The target is an HPt domain-containing protein from Robiginitomaculaceae.

Target sequence: MNTQAIDFEHLNTYLGGEVSLIAEVFGLFKNQVEMWSKMMNADADDDSWASVMHSLKGSARAVGAARLAGLCAHGEELVGASNSPIRRAAHIDEIRFEIDRALIEIGRWEYRQTLASMRSGA

Starting nanobody, numbered sequentially along the chain: QVQLQESGGGLVQAGGSLRLSCVASGRTFGNLNTVWFRQAPGKERKFVAAIIFGLPYLAESVKGRFTISRDNAKNTVHLQMNSLKPEDTAVYYCHSLDLDTDEQYWGKGTQVTVSS

Co-folded model of the target and the binder:
Amino acid sequence: MNTQAIDFEHLNTYLGGEVSLIAEVFGLFKNQVEMWSKMMNADADDDSWASVMHSLKGSARAVGAARLAGLCAHGEELVGASNSPIRRAAHIDEIRFEIDRALIEIGRWEYRQTLASMRSGA
Amino acid sequence: QVQLQESGGGLVQAGGSLRLSCVASGRTFGNLNTVWFRQAPGKERKFVAAIIFGLPYLAESVKGRFTISRDNAKNTVHLQMNSLKPEDTAVYYCHSLDLDTDEQYWGKGTQVTVSS
């Protein structure tokens, strides 16, 4: 229940713990989810739907948001015979919830870096 | 299992240049976030350069001397190192996160030695 939305160990491993690079990745994530969340549409054609899910999945993996990435990967499969606007709508709700969780954890991380910067600053 | 292979390291005099390559068989770098690290003897591994969502990033210590690029046709990421200094001496590793599978790949490293 209280699992963090961001796998910081995964993120730190591939980015080498480099604070400035992690901050860039989080900034890119915020821009990506802002854009793609507005484009989520349960009634979209399969190509448009899958493209949005694919883009959100990549963004989620880049910041270590494993649950969000998993939801987006499952969303990519809601095409063809599996296309169901009802299922897609429920998926959008879950995705939005996980985006919000990720943004909260990113904000907490950013606040901690601000505090750390004040302590080590000249 | 997919593996990364670095090449292009070697011995060079200060002020010289080297070009490192990182190749991944069976995977395209178009869907990978790739980071170059280096590790000098007795020191922790340090970030050097990265391509994140196709955009280049460089550590402050190498800005203006190093560049990073991706050649999707050859499935290769390059680290061009110019104006090399003895402090650049290290084993250089490439590391990638696959955005399609969430798998991480590491290379074995390539030695760069800069003599004065």

Every structure and outcome here comes from computational prediction, not from experiment.

What happens when the nanobody takes V35Y in CDR1 and L97V in CDR3?

Result: The candidate ranks much lower than the starting design. Originally both residues lie against the target's Y14, with L97 also reaching H10, but now the complex cannot be modelled reliably. Tyrosine may crowd Y14, or valine may fall short of it.

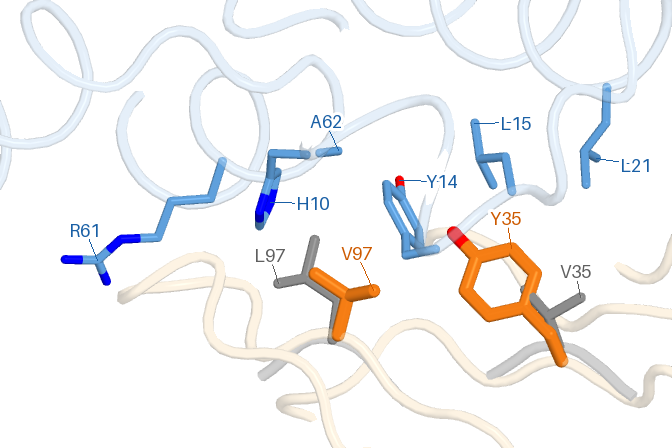
V35Y and L97V are laid onto the earlier pose near target H10, Y14 and L15, with old side chains gray, new ones orange and target residues blue. Only one of the repeated predictions is pictured each time, with dashes for its possible hydrogen bonds; a bond that most other predictions lack is treated as absent in the text.

How does the starting design respond to V35L, Y57F in CDR2 and Q104L in CDR3?

Result: It is predicted to bind more tightly, and this candidate becomes the working design. L35 reaches the target's L15 as well as Y14, while F57 adds L28 to its contacts with L21 and E24. Position 104 trades a hydrogen bond to target H10 for nonpolar contact with Y14, and the binder's D102 now bonds to H10 instead. Fuller coverage of a hydrophobic surface probably helps, though no single replacement can claim the gain.

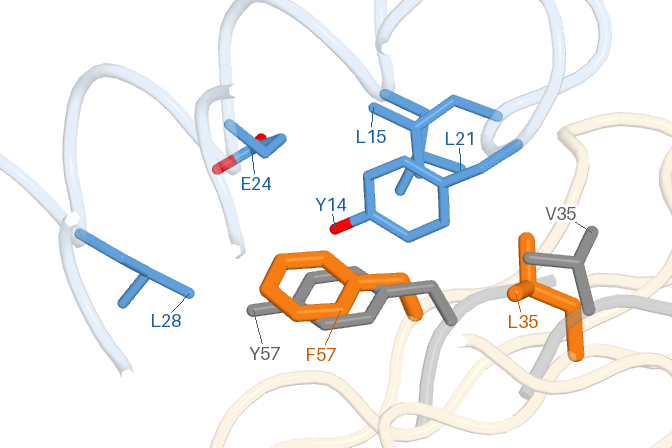
Y57F and V35L are shown with target Y14, L15, L21, E24 and L28.

What do I52P in CDR2 and D102K in CDR3 do to the working design?

Result: They make it a far poorer predicted binder. I52 rests on the target's V25 and L28, and D102 engages H10 and R61, whereas the candidate has no dependable placement. Proline could distort CDR2, and lysine brings a positive charge near R61.

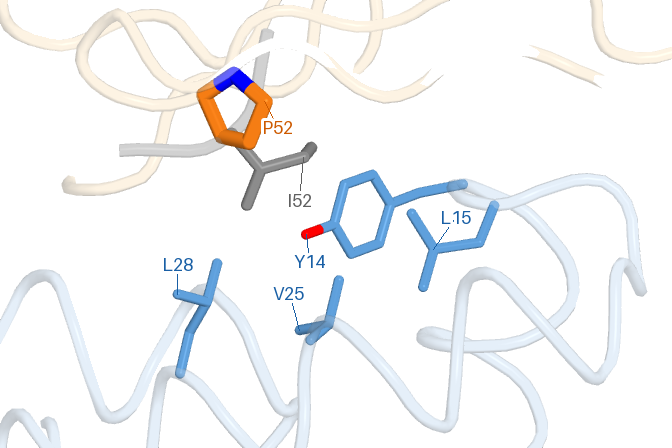
I52P is laid onto the earlier pose near target V25 and L28.

How does G30S in CDR1 fare alone?

Result: The ranking is essentially unchanged, and the working design stays. Neither glycine nor serine keeps steady contact with the target. A salt bridge appears between binder D100 and target K57, without a clear benefit.

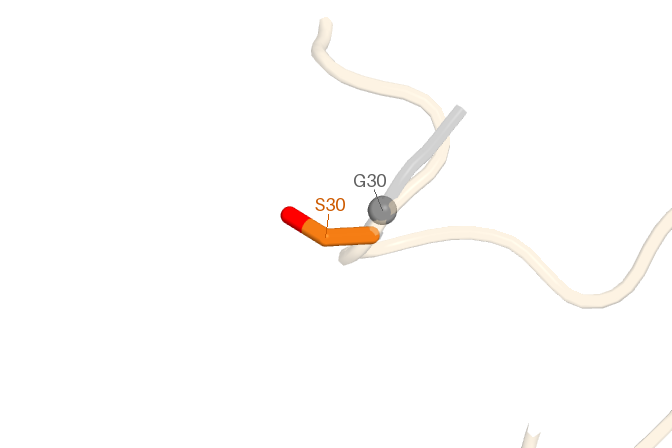
G30S is shown with no target residue close enough to draw.

What follows from L99E and L104Y, both in CDR3?

Result: The modelled interface deteriorates sharply. In the working design, L99 covers the target's G58 and A62 and L104 lies against Y14, but the candidate yields no trustworthy complex. Either charge at 99 or a bulky ring at 104 could disturb these nonpolar contacts.

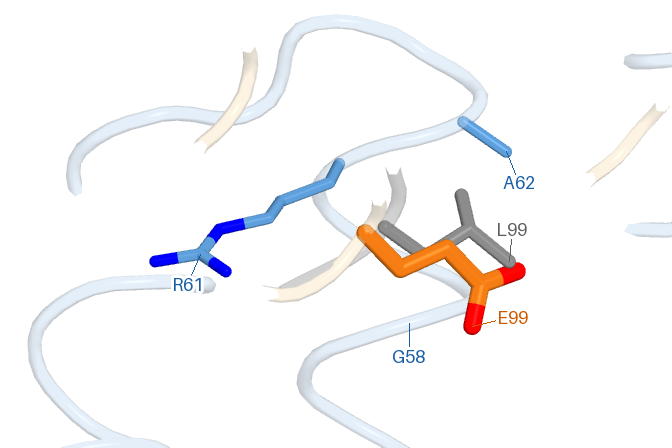
L99E is shown with target G58, R61 and A62.

What if L35F is paired with H95N in CDR3?

Result: This candidate is predicted to bind much more weakly. L35 fits against the target's Y14 and L15, and H95 hydrogen-bonds to the Y14 backbone. After the replacements, the binding position is uncertain. As with tyrosine earlier, a ring may be too large at 35, although the shorter asparagine at 95 may also matter.

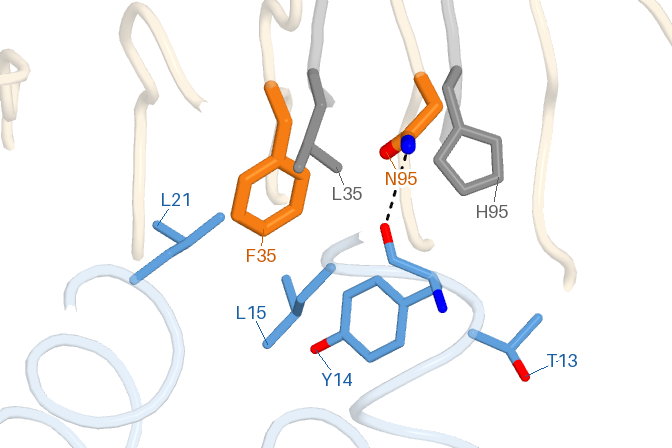
L35F and H95N are shown with target T13, Y14, L15 and L21.

Where does the combination of F57L, L99E and D102K land?

Result: It ranks lower than the working design. L57 keeps the target's L28 but loses L21 and E24, and E99 loses A62. K102 gives up R61 and the hydrogen bond to H10, and its new salt bridge with target D7 does not appear to compensate. Since L99E and D102K allow a defined complex here, their earlier partners, L104Y and I52P, probably contributed to those larger losses.

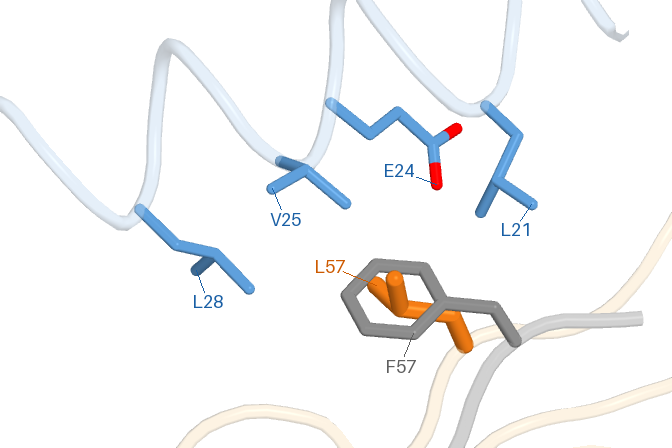
F57L is shown with target L21, E24, V25 and L28.

What comes of N33S in CDR1, L55I in CDR2 and L97P?

Result: The candidate is a much poorer predicted binder. Position 33 only grazes the target before and after, I55 nearly loses the target's L28, and P97 still meets Y14. Elsewhere, binder L35, F53 and D102 lose target Y14, S59 and R61, respectively. Such scattered losses suggest shifted loops, perhaps because proline constrains the backbone.

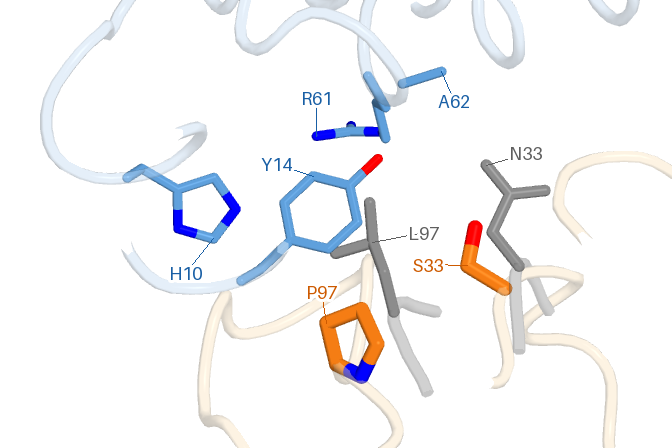
L97P and N33S are shown with target H10, Y14, R61 and A62.

How do L35V and F53L, in CDR1 and CDR2, perform together?

Result: The modelled interface improves, and both replacements enter the working design. V35 gives up the target's L15, while L53 retains L28, S59 and A62 but not G58. The contacts do not explain the gain, though flexible leucine may fit this surface more comfortably than a rigid ring.

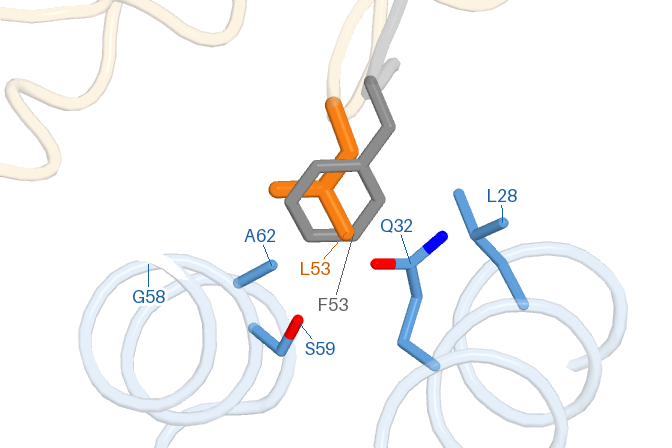
F53L is shown with target L28, Q32, G58, S59 and A62.

What is the effect of G30S together with L55F?

Result: The candidate ranks higher and becomes the working design. S30 stays off the target, F55 rests on the target's L28 as leucine did, and binder D102 sits closer against target H10. Because G30S alone made little difference in an earlier design, the broader nonpolar face of F55 is the likelier cause.

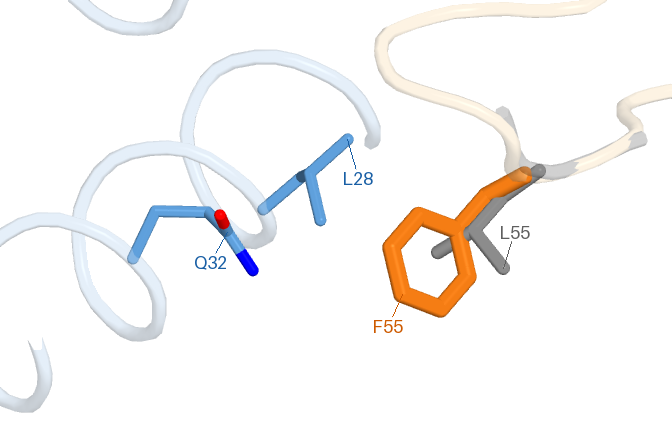
L55F is shown with target L28 and Q32.

How does the single replacement L99D fare?

Result: It is predicted to bind more weakly. Aspartate preserves the contact with target G58 and the backbone hydrogen bond to R61, but binder D102 loses some contact with target H10. The backbone bond needs no particular side chain, so the cost may come from partly burying a charge, which would fit the glutamate candidates too.

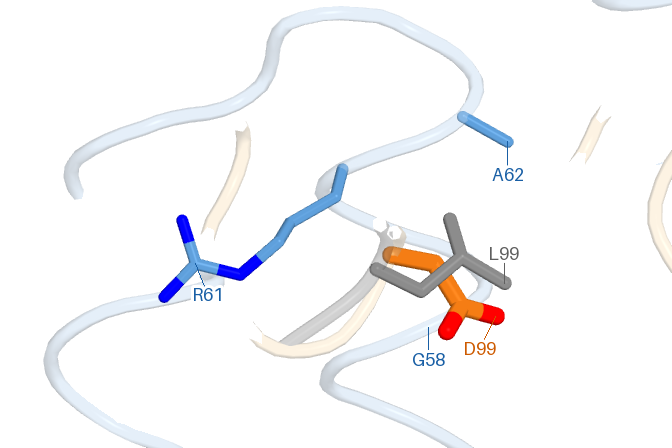
L99D is shown with target G58, R61 and A62.

What happens with N33E and F57N?

Result: The ranking falls far lower. N33 hydrogen-bonds to the target's Y14 in the working design, whereas E33 merely brushes Y14 and A62. N57 retains target L21 but loses E24 and L28. As with leucine at 57, a smaller side chain seems unable to span what phenylalanine covers, though the lost hydrogen bond may share the blame.

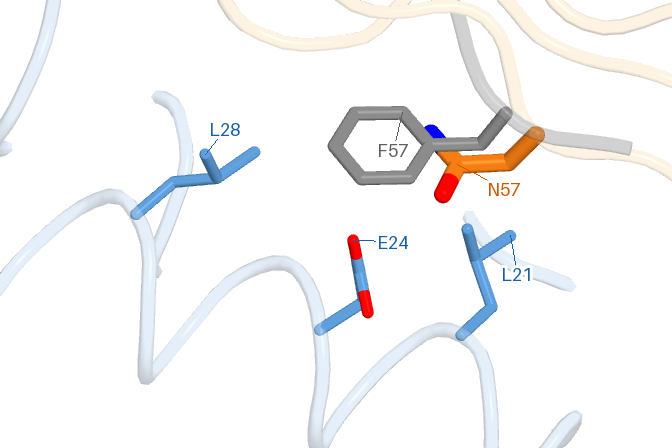
F57N is shown with target L21, E24 and L28.

How does CDR3 respond to H95L, D100I and D102Q?

Result: The modelled interface deteriorates greatly. L95 gains contact with the target's Y14, where histidine by now has no steady partner. However, I100 keeps only the backbone bond to R61, losing the salt bridge with target K57, and Q102 loses H10. Removing acidic residues beside the basic K57 and R61 plausibly outweighs the new contact.

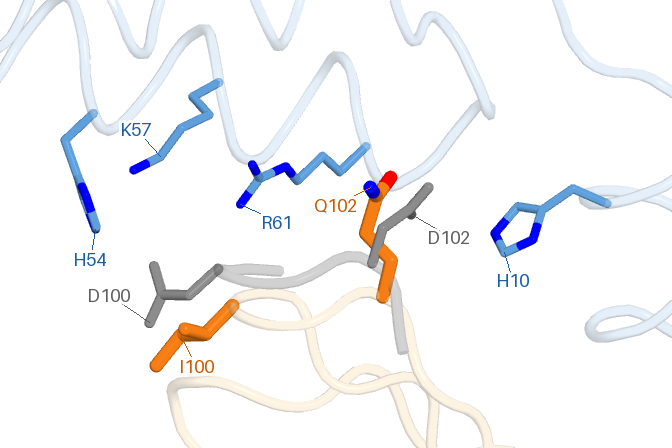
D102Q and D100I are shown with target H10, H54, K57 and R61.

What does V35K do by itself?

Result: It gives a far poorer predicted binder. Valine only skims the target's Y14 and L15, and lysine makes fuller contact with Y14, as does binder N33. More contact is not enough, probably because a charged group is costly to shield from water in this hydrophobic spot.

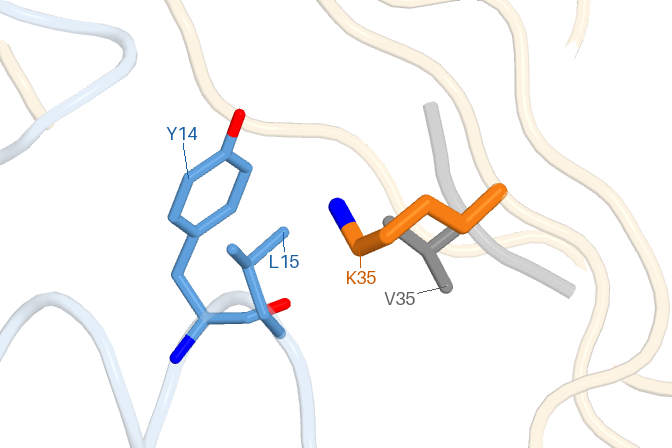
V35K is shown with target Y14 and L15.

What about N33W, D102T and L104N in combination?

Result: Predicted binding is much weaker. The candidate finds no well-defined position on the target. It replaces the side chain at 33 that bonds to target Y14, the one at 102 that bonds to H10, and the leucine covering both. Tryptophan's bulk or either CDR3 replacement could be responsible.

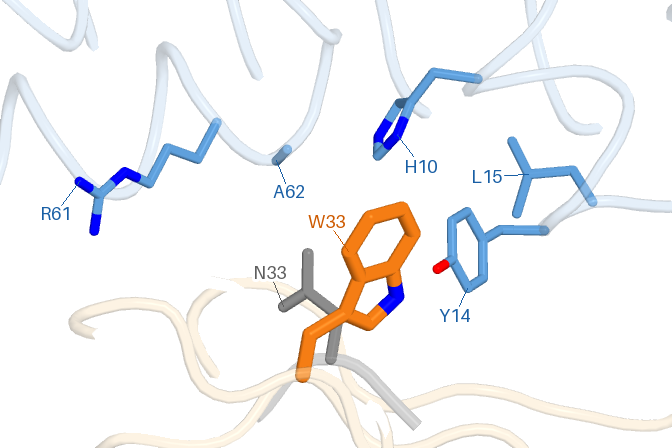
N33W is shown with target H10, Y14, L15, R61 and A62.

What does V35L do by itself?

Result: The candidate is a better predicted binder and becomes the working design. Leucine settles against the target's Y14 and L15, which valine hardly reaches, apparently filling the space without adding a ring or a charge. This suggests that F53L drove the earlier gain when it was paired with L35V.

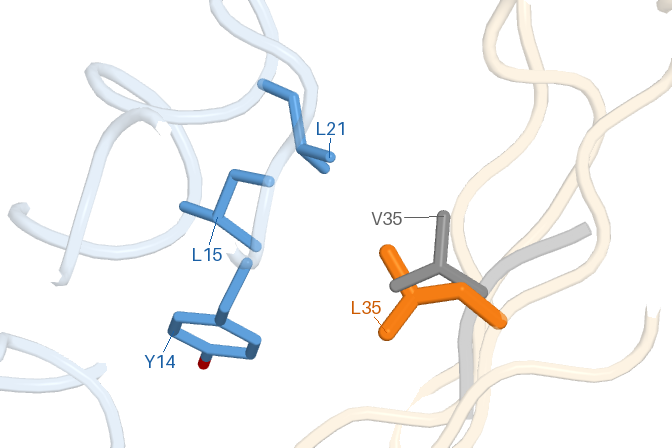
V35L is shown with target Y14, L15 and L21.

This last design is the best overall and ranks far higher than the start, with a confidently modelled interface. It carries G30S, V35L, F53L, L55F, Y57F and Q104L.

Final sequence: QVQLQESGGGLVQAGGSLRLSCVASGRTFSNLNTLWFRQAPGKERKFVAAIILGFPFLAESVKGRFTISRDNAKNTVHLQMNSLKPEDTAVYYCHSLDLDTDELYWGKGTQVTVSS

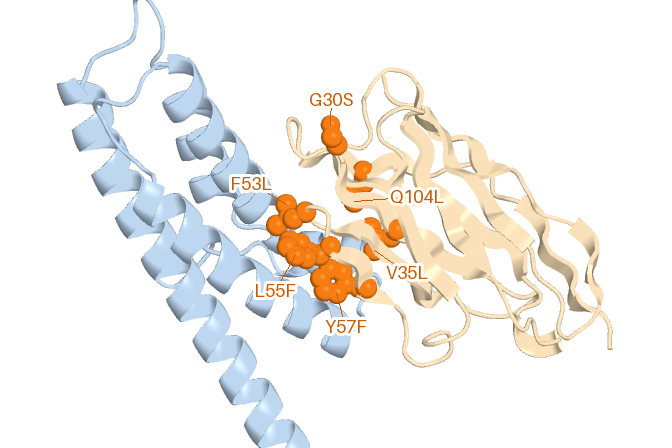
The final complex is shown with the target pale blue, the binder pale orange and the side chains that differ from the start as orange spheres.

The predictions favor well-fitted nonpolar side chains along the target's helices. Around target Y14 and L15, that means leucine at binder position 35, the best-isolated gain, supported by L97 and L104. The stretch of target L21, V25 and L28 suits binder I52, L53, F55 and F57. Framework F37 and F47, never varied, cover target L15 to L21.

Polar residues are favored where they have partners: binder N33 with target Y14, D100 with K57, and D102 with H10 and R61. Binder L99 lies over target G58 and bonds to R61 through its backbone.

The predictions most directly disfavor lysine at 35 and aspartate at 99. On weaker evidence from combined replacements, they also argue against aromatic rings at 35 or 104, smaller side chains at 57, proline at 52 or 97, and loss of the aspartates at 100 and 102.